What can a binder do with an acid that sits beside grease? The most distinctive residue of this site is an aspartate on a helix of the target, with glutamates just before it and an isoleucine just after. The target is a DUF86 domain-containing protein from Bacteroidales, and the binder is a nanobody. Everything here, the shapes of the complexes and the verdicts on binding alike, is computed from models and not measured at the bench.

Target sequence: MKDDRPYIDHILQAITKIRKYTENLTREEFENDELIQDAVIRNIEIIGEATKNLSKEFRKIHSNVPWRAMSGMRDKLIHDYVGIDFDVVWETIKEDMPILEDALKDL

Starting nanobody: QVQLVESGGGLVQPGGSLRLSCAASGFTISTYIMGWYRQAPGKQRELVARFLPGGNNYYADSVKGRFTISGDNAKNTVYLQMNSLKPEDTAVYYCNAATAASEYSLRLKQYWGQGTQVTVSS

Backbone model:
């Protein structure tokens, strides 16, 4: 029997890791640290993959969460030959991920 | 165009109650992450409550048990019922709506209301 809870836990863990990796950095430090950048990108891919494994019913019940965007970012990372805009990634981490984390915590 | 209009703020004595409303237009509240924030003078804006239909609503520790967030899809409105108000609840309260900026971005587009003043004073 498939349960959506483990995938939500994976998403939350990935967000927590991203925030922890970057919590003591400035934007400039993040943009110049390829190791941290790679770690962040890996966790964004985990978020997208876990999102794709959620049941359609679960996603419909929680329609206020932007599930398609969460999985779509993974698809962009896989198919986009041009490099990632780490300035945009930084803004996502600092301004948007706390909102996503809060929306997911108690589902 | 997306618009959020807050109402219901005012002056109230400690222990009193207020109900804030956030009327939304240009989108359906069931498809956005809706929330209430507040900002006291000289302080950073802080999250107060987040409306999570189908799950448990989120509340900041400072307001748990006193504030209740709710939504009315028919009126496209989110409410914040504030009970047992304290002087430290004095702030401008803002409604916020967030959704994905695009199908291929984790970036959120956020919309803010103009704010409604809540003052708790004897």

Numbering runs sequentially along each chain. The aspartate is the target's D96. E91 and E95 share its helix, and I99 and L100 follow. Nearby lie more helical surface, including G72, M73 and L77, and a loop containing S63 and N64. The nanobody meets this site with its three variable loops, CDR1, CDR2 and CDR3. At each step, mutations are made in the best design so far, the template, and the result is compared with it.

## Step 1: F51Y and G55D

Two CDR2 mutations come together: F51Y adds a hydroxyl to an aromatic ring, and G55D puts an acid where there was no side chain. How does the pair fare?

Prediction: the pair scores below the template, which stays as it was. F51 only grazes the target's N64, and G55 lightly touches H62 and D106. Neither replacement keeps a steady contact. A new negative charge near the acidic D106 may be unwelcome, though the two mutations cannot be separated here.

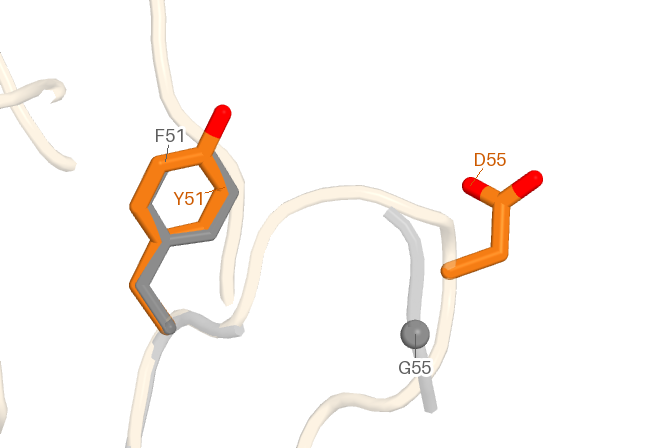
F51Y and G55D, with the old binder laid onto the new pose: old side chains are gray and new ones orange, while the blue used for target residues is absent because none is close enough to be drawn. Each close-up shows one of several predicted models, with close polar atoms joined by dashes; the text counts only contacts that most of the models share.

## Step 2: A98V

A98 sits in CDR3. What does a slightly larger greasy side chain do there?

Prediction: A98V is a better predicted binder, and it joins the template. Both alanine and valine pack against the target's I99, but valine offers more greasy surface, which probably explains the gain. It comes despite some lost packing elsewhere: R50 on D102, Y104 on G72, and L106 on M70.

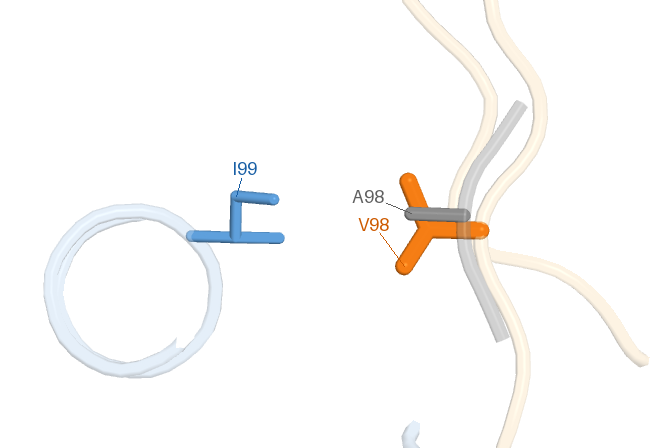
A98V beside the target's I99.

## Step 3: I33F and F51Y

I33F, in CDR1, trades a branched greasy side chain for an aromatic ring. F51Y returns alongside it. Does the template tolerate them?

Prediction: it is much less likely to bind, by the model, so the template is kept. I33 makes light contact with the target's N64, P66, I99 and A103, while F51 brushes N64. With both mutations, the model no longer settles on a placement it trusts. The larger ring at position 33 may fit poorly, but F51Y could share the blame.

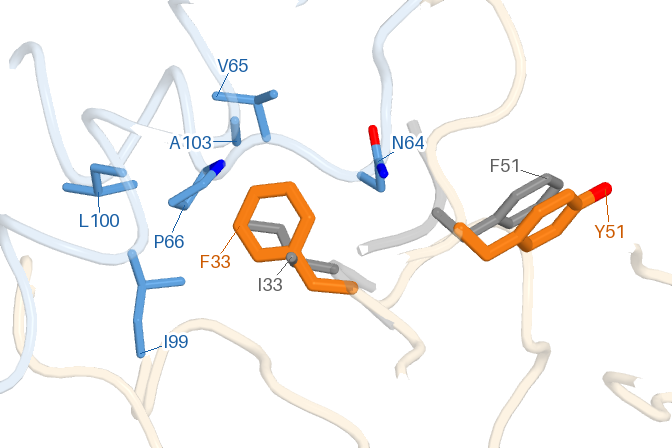
I33F and F51Y near the target's N64, V65, P66, I99, L100 and A103.

## Step 4: S102P and R107N

Both mutations fall in CDR3. R107N removes a positive charge, and S102P brings in a rigid proline. What follows?

Prediction: binding is predicted to weaken greatly, and the template stands. R107 forms salt bridges with the target's E91, E95 and D96 and packs along V88, E91, T92 and D96; S102 only skims K76. The modelled pose becomes unreliable. Neutral asparagine cannot replace those salt bridges, the likeliest reason, though S102P is not cleared.

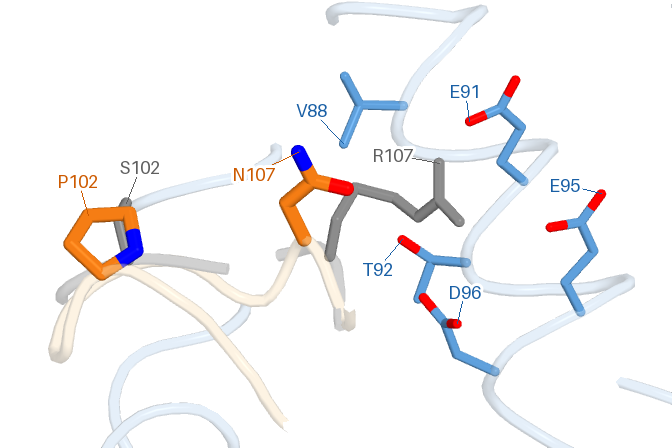
R107N and S102P, with the target's V88, E91, T92, E95 and D96.

## Step 5: N56H and L108K

Here N56H changes CDR2, and L108K puts a charged chain in place of a greasy one in CDR3. Can the template absorb both?

Prediction: the double mutant ranks far lower and is not carried forward. N56 shares a backbone-to-backbone hydrogen bond with the target's D106. L108 packs on D96, I99 and L100, and its backbone hydrogen-bonds to D96. No dependable pose remains. Lysine's charge probably suits the greasy I99 and L100 badly, but the pair leaves the cause open.

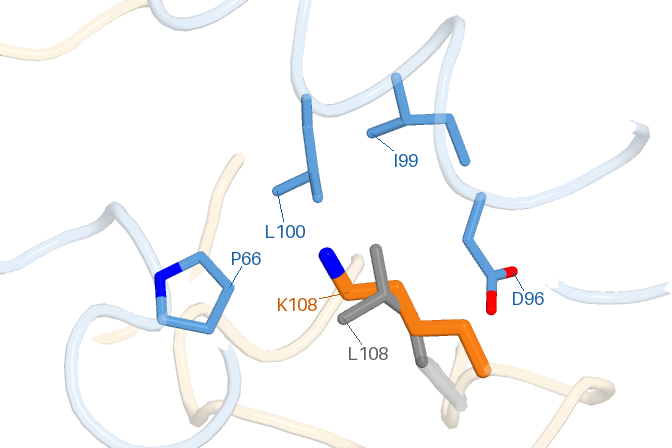
L108K laid onto the earlier design's pose, with the target's P66, D96, I99 and L100.

## Step 6: G54L and R107W

G54L gives a bare CDR2 position a greasy side chain, while R107W replaces CDR3's arginine with a large aromatic. Is bulk a fair exchange for charge?

Prediction: the pair is a far poorer predicted binder, and the template remains. G54 merely grazes the target's I61 and H62, whereas R107 holds the salt bridges to E91, E95 and D96. The model finds no trustworthy placement. Tryptophan carries no positive charge to answer those acids, a probable cause, though G54L changed too.

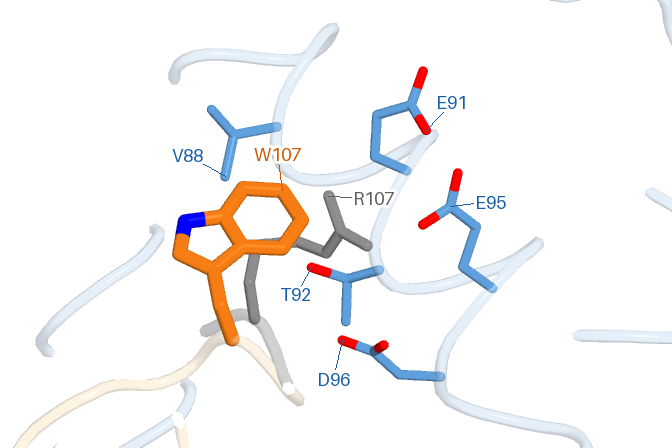
R107W facing the target's V88, E91, T92, E95 and D96.

## Step 7: Y58K and E103P

Y58K brings a positive charge to CDR2, and E103P takes a negative one from CDR3. Where does the balance fall?

Prediction: the balance falls strongly in favor, with far better predicted binding, and both mutations enter the template. Y58 has no steady contact, but K58 packs on the target's D102 and forms a salt bridge with it. In return, E103's salt bridge with R68 disappears, as does Q110's packing on I99. The opposite charges of K58 and D102 offer a plausible reason, but the effect of E103P is not isolated.

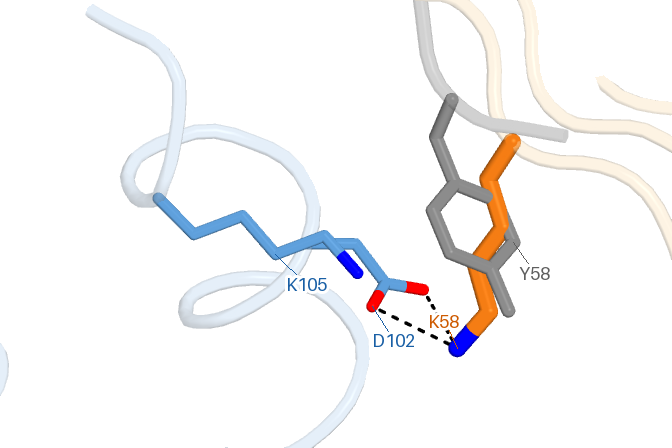
Y58K near the target's D102 and K105.

## Step 8: T31N and L106F

T31N swaps one polar side chain for another in CDR1. L106F puts an aromatic ring in place of a CDR3 leucine. What do they do together?

Prediction: together they rank higher, and the template takes on both. T31 lightly touches the target's S63 and N64; N31 hydrogen-bonds to S63. L106 packs on M73 and V88, while F106 spreads over G72, M73, K76, L77, V88 and T92. R107 also gains a hydrogen bond to T92. The larger ring's wider coverage probably helps, but credit cannot be divided between the mutations.

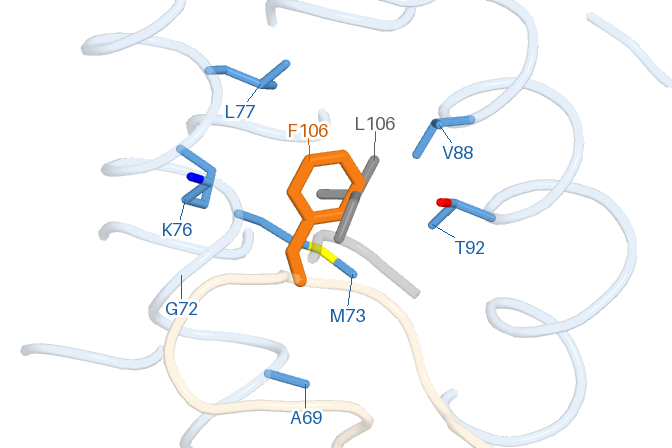
L106F among the target's A69, G72, M73, K76, L77, V88 and T92.

## Step 9: V98A and Q110S

V98A restores the smaller side chain in CDR3, and Q110S shortens a polar one. Does the template lose anything?

Prediction: yes, this version scores below the template and is set aside. V98 packs on the target's I99, which A98 only grazes. Q110's faint contact with E95 and I99 also goes. Less greasy surface at position 98 is a likely factor, consistent with the gain from A98V alone, though Q110S may contribute.

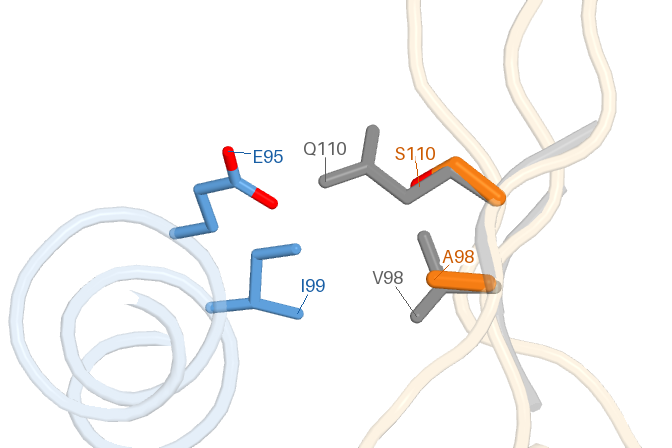
V98A and Q110S, with the target's E95 and I99.

## Step 10: N56H and Y104F

N56H appears again in CDR2, now with Y104F, which strips a hydroxyl from a CDR3 ring. Will either matter?

Prediction: the model sees almost no difference, and the template is unchanged. Both N56 and H56 hydrogen-bond to the target's D106 and pack on it. Tyrosine and phenylalanine alike just skim K76 from position 104. Retained contacts fit the level result, and the lost hydroxyl appears to do little here.

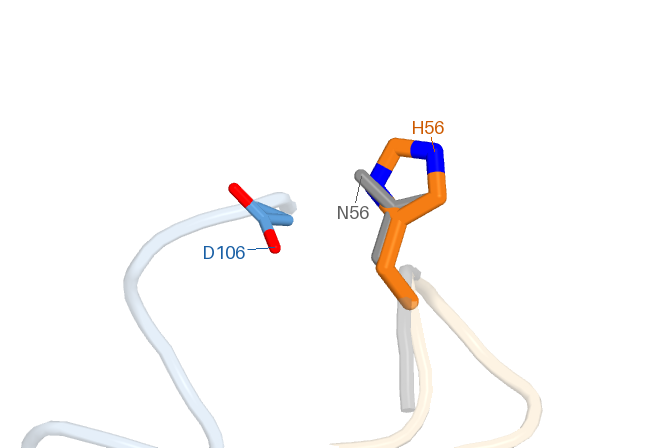
N56H beside the target's D106.

## Step 11: A100W

One mutation stands alone: A100W, the smallest greasy side chain in CDR3 exchanged for the largest aromatic. Is more contact better?

Prediction: it is far less likely to bind, by the model, and the template stays. A100 packs on the target's A69; W100 reaches P66 and R68 as well. P53 gains packing on N64, and R107 on D96. Yet S30 loses its backbone hydrogen bonds with S63 and N64, and F106 loses L77. Tryptophan's bulk probably disturbs neighboring contacts that count for more.

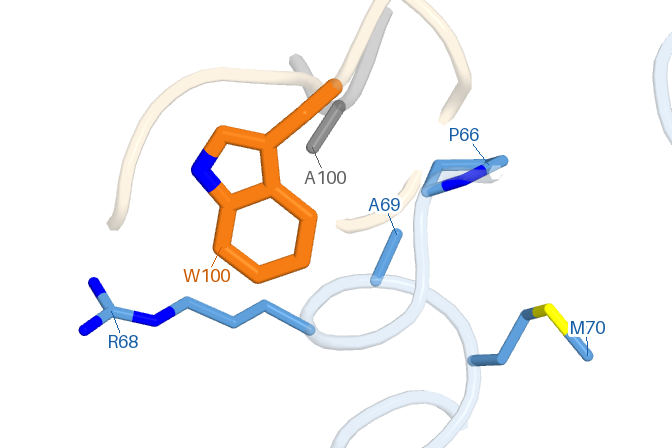
A100W against the target's P66, R68, A69 and M70.

## Step 12: Y32T and L108Y

Y32T removes an aromatic ring from CDR1, while L108Y adds one to CDR3. Can the ring simply move?

Prediction: the computed ranking falls steeply, so neither mutation is kept. Y32 barely meets the target's N64. L108 packs on P66, D96, I99 and L100 and keeps its backbone hydrogen bond to D96. The model cannot place the changed binder with confidence. Tyrosine is larger and more polar than leucine, perhaps too much so for this spot, but Y32T is a possible cause too.

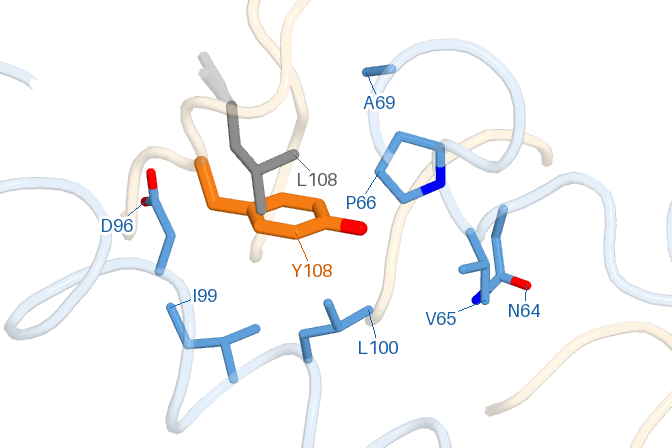
L108Y near the target's N64, V65, P66, A69, D96, I99 and L100.

## Step 13: Y32R and S102A

Y32R puts a positive charge in CDR1, and S102A removes a hydroxyl from CDR3. What might those changes cost?

Prediction: a great deal, with much weaker predicted binding, and the template holds. Y32 touches the target's N64 lightly, whereas R32 makes a backbone hydrogen bond to it. S102's slight contact with R68 vanishes, and F106 no longer packs on L77. These modest shifts do not explain so large a fall.

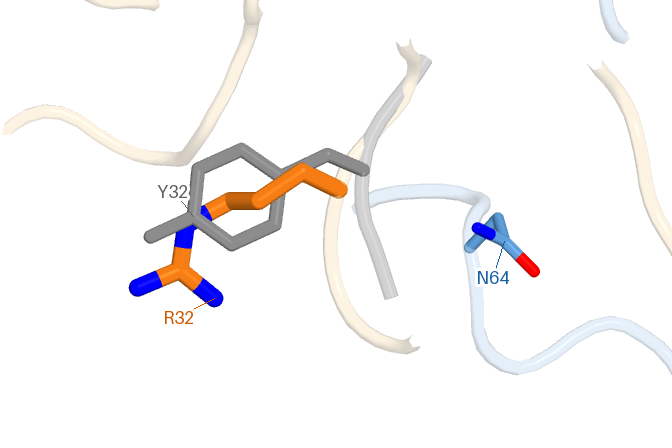
Y32R beside the target's N64.

## Step 14: S30N and N31T

Neighboring CDR1 positions change: S30N enlarges a polar side chain, and N31T brings back threonine. Does the loop keep its grip?

Prediction: only in part, as the pair is a poorer predicted binder and the template stays. S30 and N30 make the same backbone hydrogen bonds with the target's S63 and N64. N31's hydrogen bond to S63, however, gives way to T31's light touch on S63 and N64. That missing bond is the likeliest reason, though S30N is not ruled out.

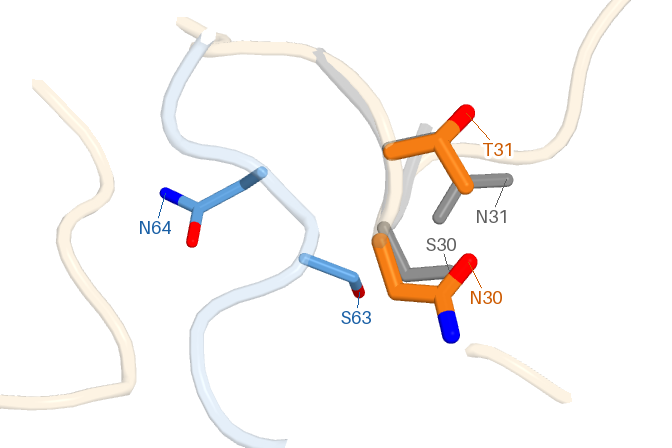
S30N and N31T, with the target's S63 and N64.

## Step 15: Y104F and L108W

Y104F returns, joined in CDR3 by L108W, a much larger aromatic. Is there room?

Prediction: this pair ranks far below the template, which is retained. Y104 only brushes the target's K76, while L108 packs on P66, D96, I99 and L100 and has its backbone bond to D96. The pose is lost to uncertainty. Tryptophan's size is the likelier problem, since Y104F sat in a pair that made little difference, but this is not proof.

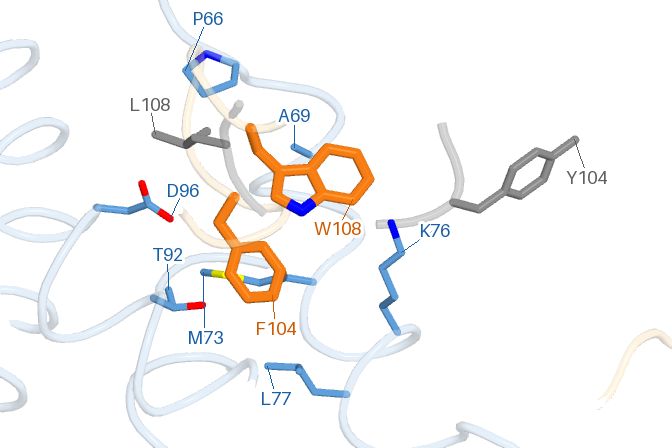
L108W and Y104F near the target's P66, A69, M73, K76, L77, T92 and D96.

## Step 16: S30D and R107K

R107K keeps a positive charge in CDR3, while S30D adds a negative one to CDR1. Is having the right charge at 107 enough?

Prediction: not in this pairing, which is predicted to bind far less well, so the template remains. D30 preserves both backbone hydrogen bonds with the target's S63 and N64. K107 keeps salt bridges to E95 and D96 but loses the one to E91, the hydrogen bond to T92, and packing on V88 and T92. P53 gains packing on N64. Lysine's smaller set of contacts probably matters, though S30D may also hurt.

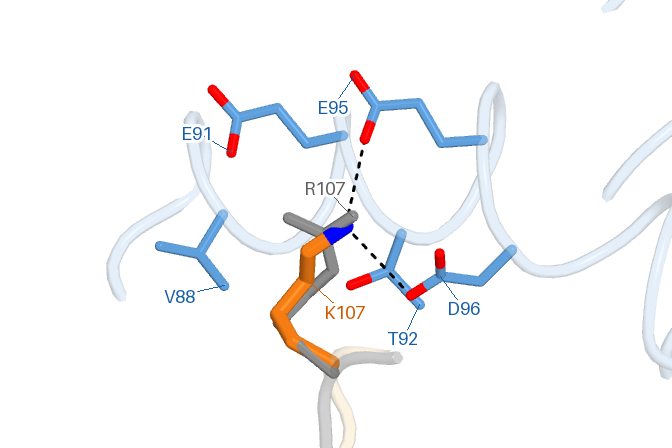
R107K with the target's V88, E91, T92, E95 and D96.

## Step 17: N31L and L108T

The chemistry flips at two positions: N31L turns polar to greasy in CDR1, and L108T turns greasy to polar in CDR3. How does that sit with the target?

Prediction: badly, with a large drop in predicted binding, and the template is kept. N31 hydrogen-bonds to the target's S63, and L108 packs on P66, D96, I99 and L100 while its backbone bonds to D96. No reliable pose emerges. Leucine cannot make a side-chain hydrogen bond, and threonine offers less greasy surface; either loss could be responsible.

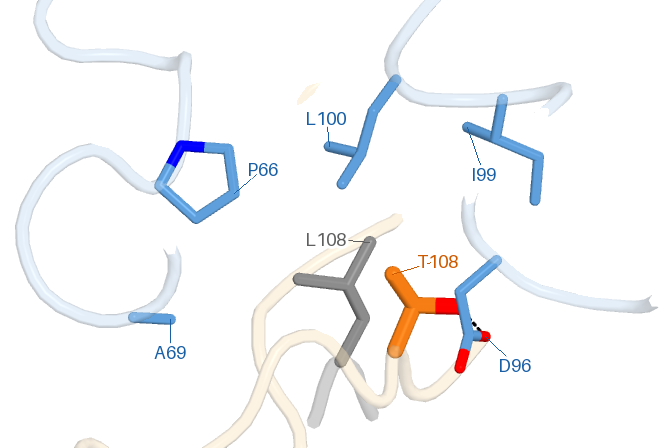
L108T beside the target's P66, A69, D96, I99 and L100.

## Step 18: G54L

G54L now stands alone, giving CDR2 a greasy side chain. What does it add?

Prediction: hardly anything, as it scores level with the template and is not carried forward. G54 lightly touches the target's H62, D106 and L107; L54 packs on I61 and H62. The extra packing brings no clear predicted benefit, and the contacts do not show why.

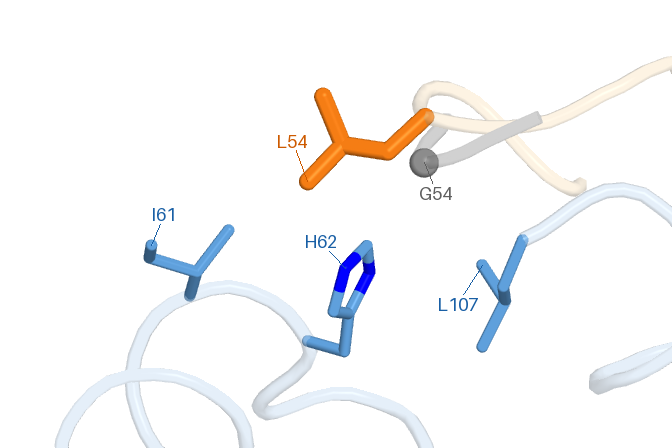
G54L near the target's I61, H62 and L107.

## Step 19: Y104V and L108P

In CDR3, Y104V replaces an aromatic ring with a small greasy side chain, and L108P replaces leucine with proline. Can the loop still do its work?

Prediction: the model ranks this pair far lower, and the template is left unchanged. Y104 just skims the target's K76. L108 contributes packing on P66, D96, I99 and L100, plus the backbone bond to D96. Confidence in the pose disappears. Proline's smaller greasy surface may be part of the reason, but Y104V is not excluded.

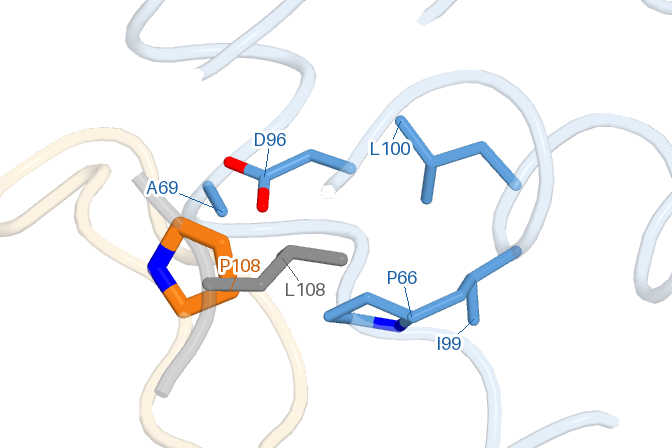
L108P laid onto the earlier design's pose, with the target's P66, A69, D96, I99 and L100.

## The best design

The best design is the template from step 8. It carries T31N, Y58K, A98V, E103P and L106F, and its predicted binding is far better than the starting nanobody's.

Final nanobody: QVQLVESGGGLVQPGGSLRLSCAASGFTISNYIMGWYRQAPGKQRELVARFLPGGNNKYADSVKGRFTISGDNAKNTVYLQMNSLKPEDTAVYYCNAVTAASPYSFRLKQYWGQGTQVTVSS

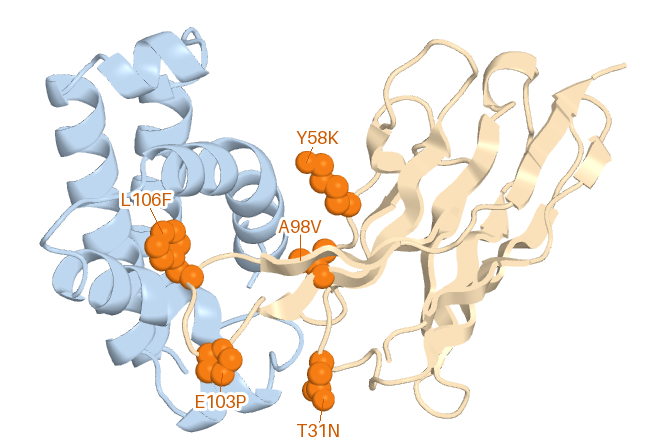
The whole final complex, with the target pale blue, the binder pale orange, and the side chains that differ from the start shown as orange spheres.

## What this target wants

The predictions favor a binder that answers acid with positive charge and grease with grease of the right size. At position 107, arginine faces the target's E91, E95 and D96. Asparagine, tryptophan and lysine all appear in much poorer pairs, so charge seems necessary but perhaps not sufficient. At 58, lysine can pair with D102, although its gain arrived with E103P.

Position 108 favors leucine, packed by I99 and L100. Lysine, tyrosine, tryptophan, threonine and proline all came in pairs that fell far, which makes the position look demanding even though none was tested alone. At 98, valine against I99 has the clearest support, since A98V improved the ranking by itself. At 106, phenylalanine covers a broad patch around M73 and L77, with its credit shared with T31N.

Near the target's S63, asparagine at 31 looks useful for its hydrogen bond. Position 100 should stay small, because tryptophan alone was heavily penalized. Changes at 32 and 33 also call for caution, as each came in a pair that fell far. Positions 54 and 56 seem more forgiving: G54L alone and N56H with Y104F made little difference. The broadest lesson is that added contact is not enough; the predictions favor side chains that add it without disturbing the contacts already there.